Engineer: This site on a cupin domain-containing protein from Chryseobacterium mixes greasy side chains, charged groups and exposed backbone across loops and strands. How does a helical minibinder cover it while compensating for the water those polar groups lose?

The target sequence is: MSTSINNYIVKTEQKEWQPLIEKGIHYEGIFVKSLKFDPEQNRSTTILLKFEPGASYPYHNHPAGEELFILEGDAVIAGGNLKKGDYLYTPPSFKHSVTSENGCIILFIVPEEVEIL

The 76-residue starting binder is: NILKALRAELRIVRAIQEEAEKKLNELEDEGSDSDEIEAAEDRLIEIGKTIISLFFSIFRARNAYEKKEKKKKKQQ

Predicted starting complex, target first:
């Protein structure tokens, strides 16, 4: 069986947005596309999130930090304004929320499972 | 309609979350007393609980509405 780069390429426009569901909670107005799945943790560690206008994610923590990149639109994260092309690394234990008045699409790399406070 | 009202409430609480987090950042930037910062963080935790509660309420209201609409279509 040949190992092809095509086995690792994710064509995100061919994937469907799914409702964001974490621990049985349906996050109103937030949708997800999985980009990289980690079988050891049984979760996706790299994802796209789409925030509809007015959607929010509550105050939370990433025990191993997170990296994110704004692909479209804008967001307020920890009181900071981010827009398309902006990058943020939140170190471990840096608590924050996420809101988007106008909607956004964000790439997230989350090494460990989120902790809702 | 119940669903519209719940979504309107969520948008209001989102605005409160933004204002509360802005306040926390101001306190941290000013080097405020640790008790004051802790209280601001506790407020954000309570707001987060409210948002989660609204997510549950909206999900239940959406499911009830969709079930009711399917029943109406089958009776036509």
């Amino acid at each position: 069986m040949s190992t092809s780069i095509n086995n690792y390429i994710v064509k995100t426009e061919q994937k469907e947005w799914q409702p964001l569901i974490e621990k049985g909670i349906h996050y109103e107005g937030i949708f997800v596309k999985s980009l990289k799945f980690d079988p050891e943790q049984n979760r996706s560690t790299t994802i796209l999130l789409k925030f509809e206008p007015g959607a929010s994610y509550p105050y939370h923590n990433h025990p191993a930090g997170e990296e994110l990149f704004i692909l479209e639109g804008d967001a307020v994260i920890a009181g900071g304004n981010l827009k398309k092309g902006d990058y943020l690394y939140t170190p471990p234990s840096f608590k924050h929320s996420v809101t988007s008045e106008n909607g956004c699409i964000i790439l997230f790399i989350v090494p460990e499972e989120v902790e809702i406070l | 309609n119940i669903l519209k009202a719940l979504r309107a409430e969520l948008r209001i609480v989102r605005a409160i979350q933004e204002e509360a987090e802005k306040k926390l950042n101001e306190l941290e930037d000013e080097g405020s007393d640790s008790d004051e910062i802790e209280a601001a963080e506790d407020r954000l935790i309570e707001i987060g609980k409210t948002i989660i509660s609204l997510f549950f309420s909206i999900f239940r209201a959406r499911n009830a509405y969709e079930k009711k609409e399917k029943k109406k279509k089958k009776q036509q």

Analyst: All structures and binding outcomes here are computed, not measured. At the start, binder helix 1 runs past target S56, S97 and T99, while helix 2 lies against target I25 through E28, P58 and Y59. Each trial mutates the best binder so far, called the reference.

Engineer: How would R7K/N25S change the binder's engagement with the target?

Analyst: It strengthens predicted engagement, and both mutations enter the reference. On helix 1, R7 forms a salt bridge with target E28, and N25 hydrogen-bonds to the backbone of target A78. K7 only grazes E28, and S25 only grazes target A78 and G79. These diminished contacts don't explain the gain.

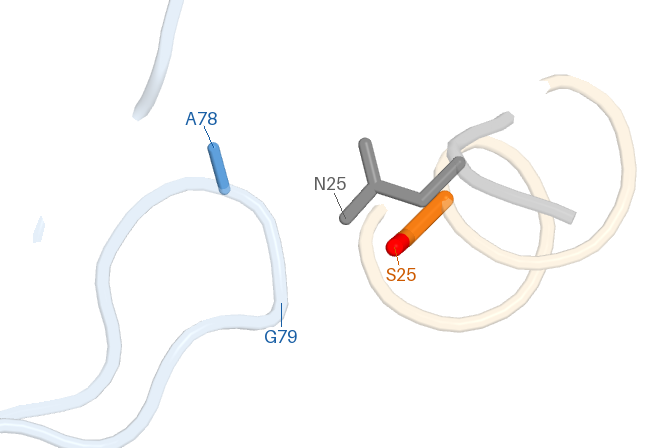
N25S beside target A78 and G79, with the old side chain gray, the new one orange and target residues blue. Throughout, dashed lines are the polar contacts of just the one model drawn; the text goes by what most predictions agree on, which may be fewer bonds.

Engineer: True or false: relative to the reference, E41P/R62L would favor binding.

Analyst: False; it is predicted to disfavor binding strongly. On helix 2, E41 brushes target Y59 and R62 pairs with target E28. The variant has no reliable placement. Proline may disturb the helix, and leucine cannot form the salt bridge, so either could be responsible.

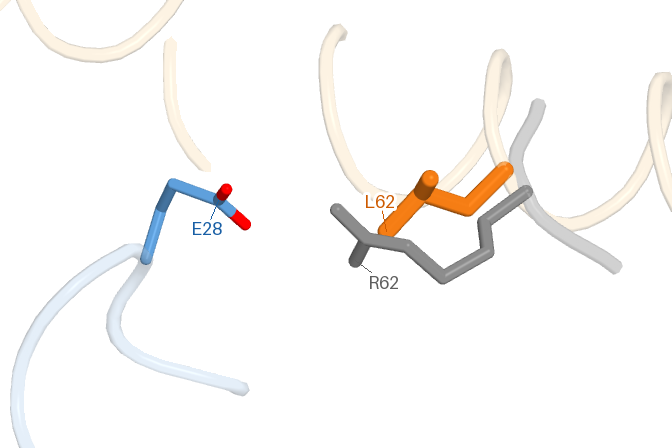
R62L near target E28, with the variant laid onto the earlier design's pose.

Engineer: With I45Q/I58R, would the binder hold the target more firmly?

Analyst: No, far less firmly in the prediction. On helix 2, I45 rests against target Y59 and L117, while I58 skims target E28. No dependable binding arrangement emerges. Making these hydrophobic positions polar may cost packing, even though arginine could in principle pair with E28.

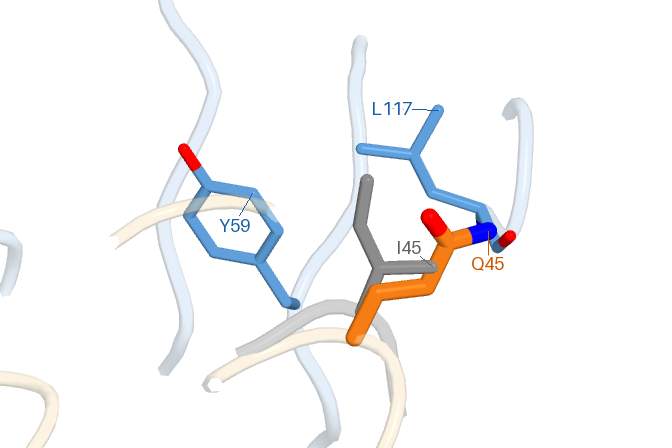
I45Q beside target Y59 and L117, overlaid on the earlier pose.

Engineer: Report the expected binding outcome of R14F/F55M.

Analyst: Likely impaired relative to the reference. On helix 1, F14 keeps arginine's packing against target A55 and S56 but loses its hydrogen bonds to S56 and the E28 backbone. On helix 2, F55 spans target I25 through E28, whereas M55 retains only Y27. Binder L44 also leaves target Y59. These losses apparently outweigh a salt bridge from binder K7 to E28 and new contacts from binder R11 to target P53 and G54.

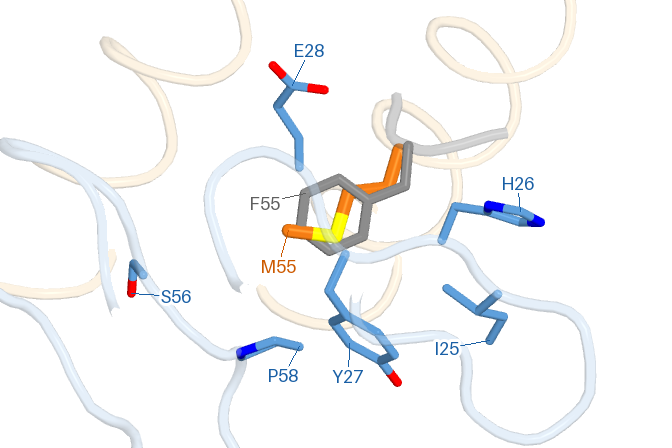
F55M among target I25, H26, Y27, E28, S56 and P58.

Engineer: What's the binding outcome of L10Y/I51M?

Analyst: A large predicted reduction. In the reference, L10 on helix 1 lies against target E28, and I51 on helix 2 just reaches target S56. The new contacts are uncertain. Tyrosine may crowd the target loop, or flexible methionine may fit less well than branched isoleucine.

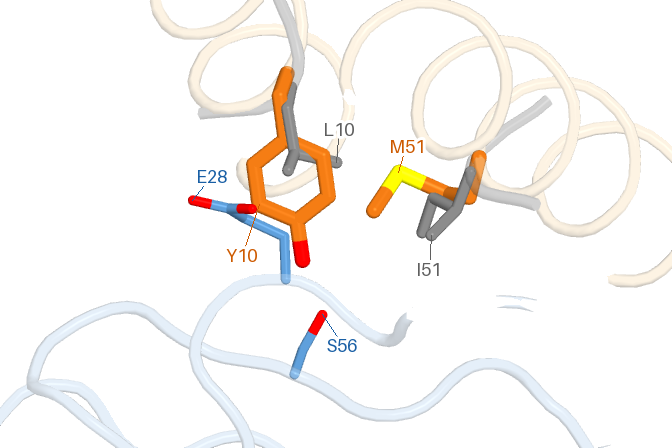
L10Y/I51M near target E28 and S56, superimposed on the earlier pose.

Engineer: How would R14F/G48N change engagement?

Analyst: It greatly weakens predicted engagement, leaving no trustworthy pose. Phenylalanine cannot supply the hydrogen bonds from binder R14 to target E28 and S56. G48 on helix 2 lightly touches target P58, and asparagine may need more room than is available there.

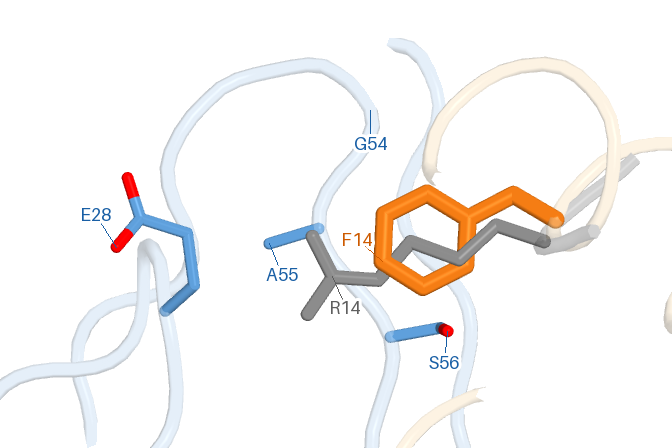
R14F near target E28, G54, A55 and S56, laid onto the earlier pose.

Engineer: True or false: R14Y/I58K would favor binding.

Analyst: False; it is expected to disfavor binding sharply. Tyrosine has a hydroxyl, but its rigid ring may be unable to reproduce arginine's bonds to target E28 and S56. Lysine puts a charge where binder I58 grazes E28. With the variant's placement unresolved, neither mutation can be singled out.

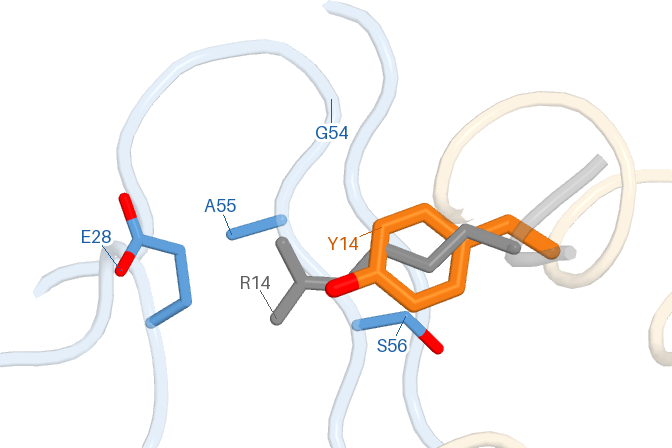
R14Y with target E28, G54, A55 and S56.

Engineer: Would R14N/K22R give a firmer hold on the target?

Analyst: Yes, the modelled hold is firmer, and this becomes the reference. Binder N14 gives up the bond to target E28, still bonds to and packs against target S56, and bonds to the backbone of target G54. Farther along helix 1, K22 has no lasting contact, whereas R22 lies against target V76 and hydrogen-bonds to target N81 and the G79 backbone.

Binder R11 also gains a bond to the target backbone at P53, as does binder Q17 at Y57 and Y59, although binder I52 loses target Y27. Helix 1 may be seating better, through either mutation or both.

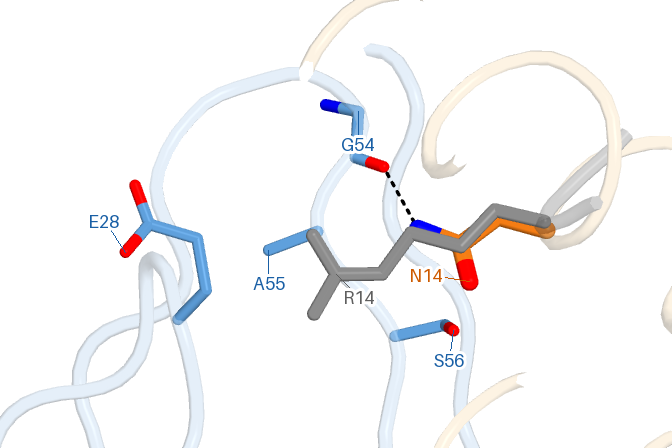
R14N with target E28, G54, A55 and S56.

Engineer: Report the expected outcome of I52D/R62Y.

Analyst: Likely severely impaired relative to the reference, with no settled pose. I52 on helix 2 nestles against target I25 and P58, nonpolar neighbors that would poorly compensate aspartate for losing water. Tyrosine also removes the salt bridge from binder position 62 to target E28.

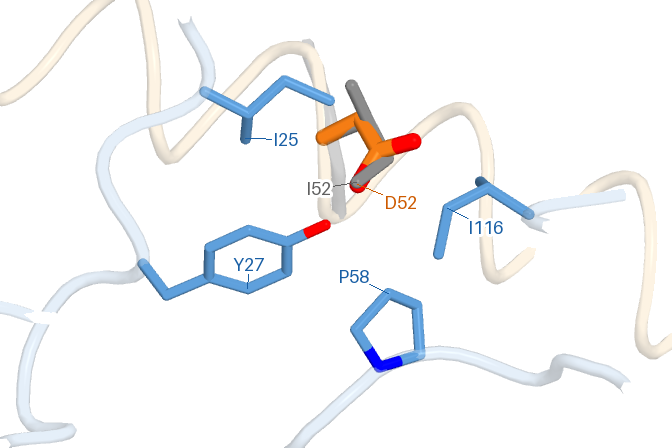
I52D among target I25, Y27, P58 and I116, overlaid on the earlier pose.

Engineer: What's the binding outcome of E41M/R62F?

Analyst: A steep predicted reduction. Binder E41 has only a glancing contact with target Y59, so losing the charge pair between binder R62 and target E28 seems the likelier cause. The variant cannot be placed reliably, however, and methionine may contribute.

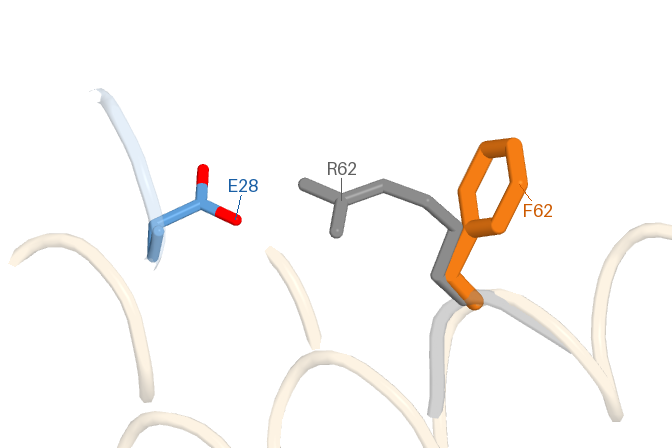
R62F beside target E28, superimposed on the earlier pose.

Engineer: How would F55D/R62K change engagement?

Analyst: It weakens computed engagement drastically, and the new contacts are unresolved. Binder F55 covers target I25 through E28 and P58. Aspartate removes that broad ring and brings negative charge near E28. Lysine keeps the positive charge that binder R62 offers E28, so chemistry points more toward F55D.

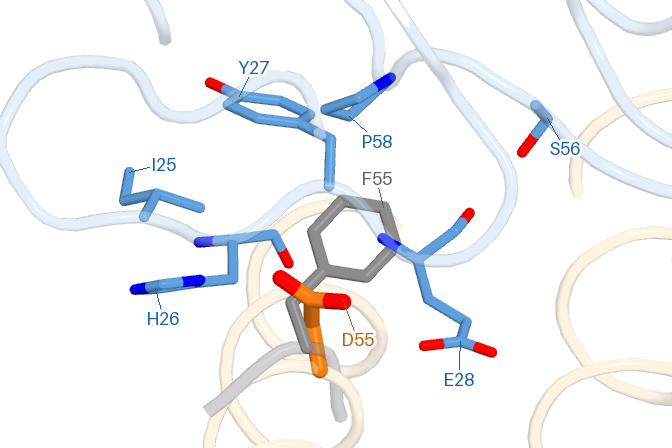
F55D among target I25 through E28, S56 and P58, laid onto the earlier pose.

Engineer: With Q17E/E41Y, would the binder hold on more firmly?

Analyst: No, much less firmly, according to the prediction, which offers no clear pose. Q17 on helix 1 contacts target S97 and hydrogen-bonds to the backbone of target Y57 and Y59. Glutamate is similar in size but lacks the amide's hydrogen-bond donor, which may matter here. A bulky ring at binder position 41, near Y59, could also interfere.

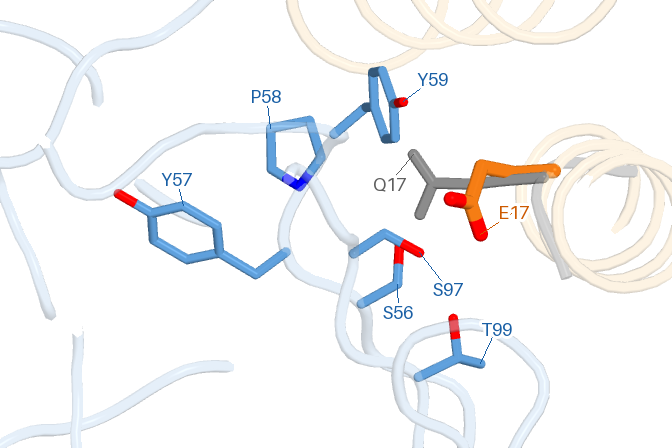
Q17E near target S56 through Y59, S97 and T99, overlaid on the earlier pose.

Engineer: Report the expected outcome of E21I/R62Y.

Analyst: Likely far poorer than the reference. E21 on helix 1 fits against target A78, H96 and S97, bonding to both the side chain and backbone of S97. Isoleucine cannot make those bonds, and tyrosine cannot keep the salt bridge to target E28. Either loss could explain why no convincing pose appears.

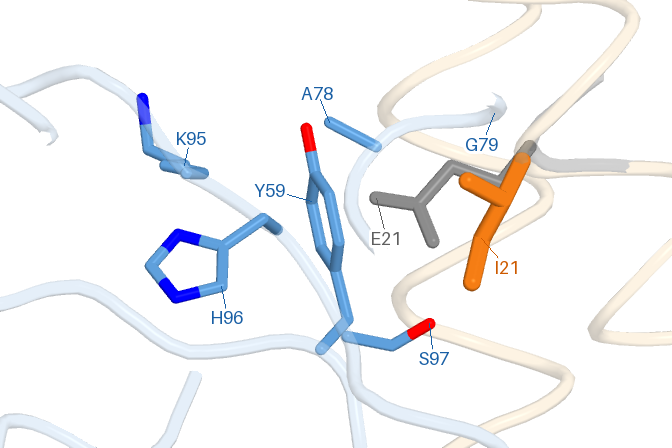
E21I near target A78, H96 and S97, superimposed on the earlier pose.

Engineer: What's the binding outcome of E18D/E41D?

Analyst: No meaningful predicted shift, so the reference stays. On helix 1, E18 rests on target V76, while the shorter D18 contacts and hydrogen-bonds to target T99. Binder D41 turns a faint contact with target Y59 into packing and a hydrogen bond, and forms a salt bridge with target K95. Binder F56 gains target G24. However, binder N14, Q17 and R22 lose bonds to target S56, Y57 and G79, respectively, so gains and losses may cancel.

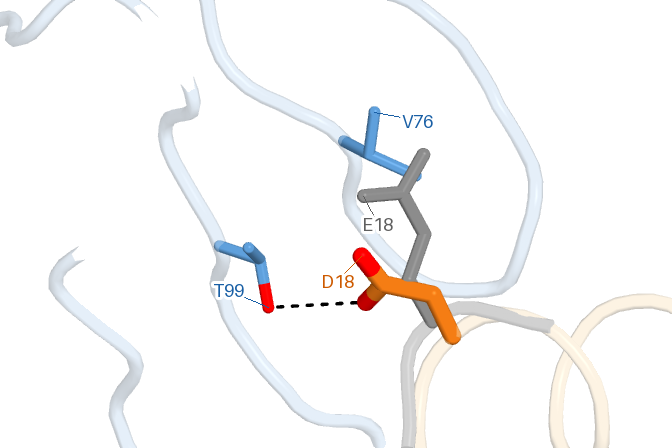
E18D with target V76 and T99.

Engineer: How would N14G/R62K change engagement?

Analyst: It strengthens predicted engagement, and both mutations join the reference. Binder K62 preserves the salt bridge to target E28. Binder G14 surrenders asparagine's bonds to target G54 and S56 and merely brushes target S56 and T99. The contacts don't account for the improvement, though removing the side chain might ease a tight fit.

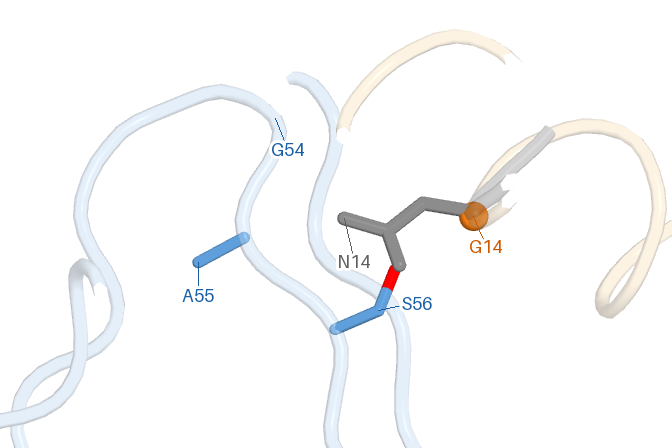
N14G beside target G54, A55 and S56.

Engineer: True or false: E41L/I45L would favor binding.

Analyst: False; it is predicted to disfavor binding heavily, with no credible pose. Binder I45 sits against target Y59 and L117, and leucine keeps its hydrophobicity but changes its branching. E41L removes an acid near Y59. Shape at position 45, charge at position 41, or both may matter.

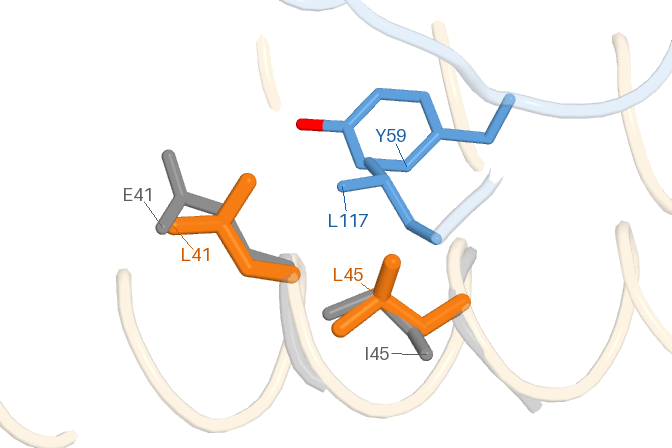
E41L/I45L near target Y59 and L117, laid onto the earlier pose.

Engineer: Which design comes out best overall?

Analyst: The one carrying R7K/R14G/K22R/N25S/R62K relative to the start. Its predicted binding is far better than the starting binder's, and its interface is confidently modelled.

Its sequence is: NILKALKAELRIVGAIQEEAERKLSELEDEGSDSDEIEAAEDRLIEIGKTIISLFFSIFRAKNAYEKKEKKKKKQQ

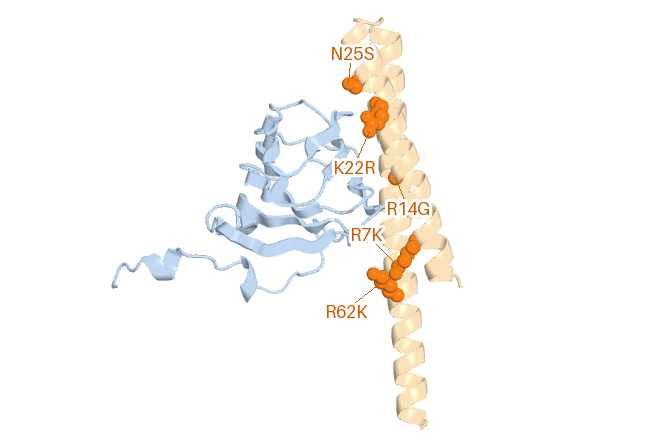
The whole final complex, with the target pale blue, the binder pale orange and side chains that differ from the start as orange spheres.

Engineer: What does this target want from a binder?

Analyst: The mutations come in pairs, so individual preferences are inferences. On binder helix 2, the predictions favor a hydrophobic face: I45 against target Y59 and L117, I52 against target I25 and P58, and aromatic F55 across the target's I25 to E28 loop, supported by binder F56 and F59. They also favor arginine or lysine at binder position 62 for target E28, which in the final design pairs with binder K7 too and is flanked by binder L10 and I58.

On helix 1, they favor hydrogen bonding: the Q17 amide to the backbone of target Y57 and Y59, the E21 carboxylate to target S97, and R22 to target G79 and N81. Binder position 14 fares best in designs with a small residue, asparagine or glycine.

The predictions argue against aromatic rings at binder position 14, acids at 52 or 55, and uncharged residues at 62. Every variant that loses the acid at 41 also fares badly, and even swapping isoleucine for leucine at 45 cannot be assumed harmless.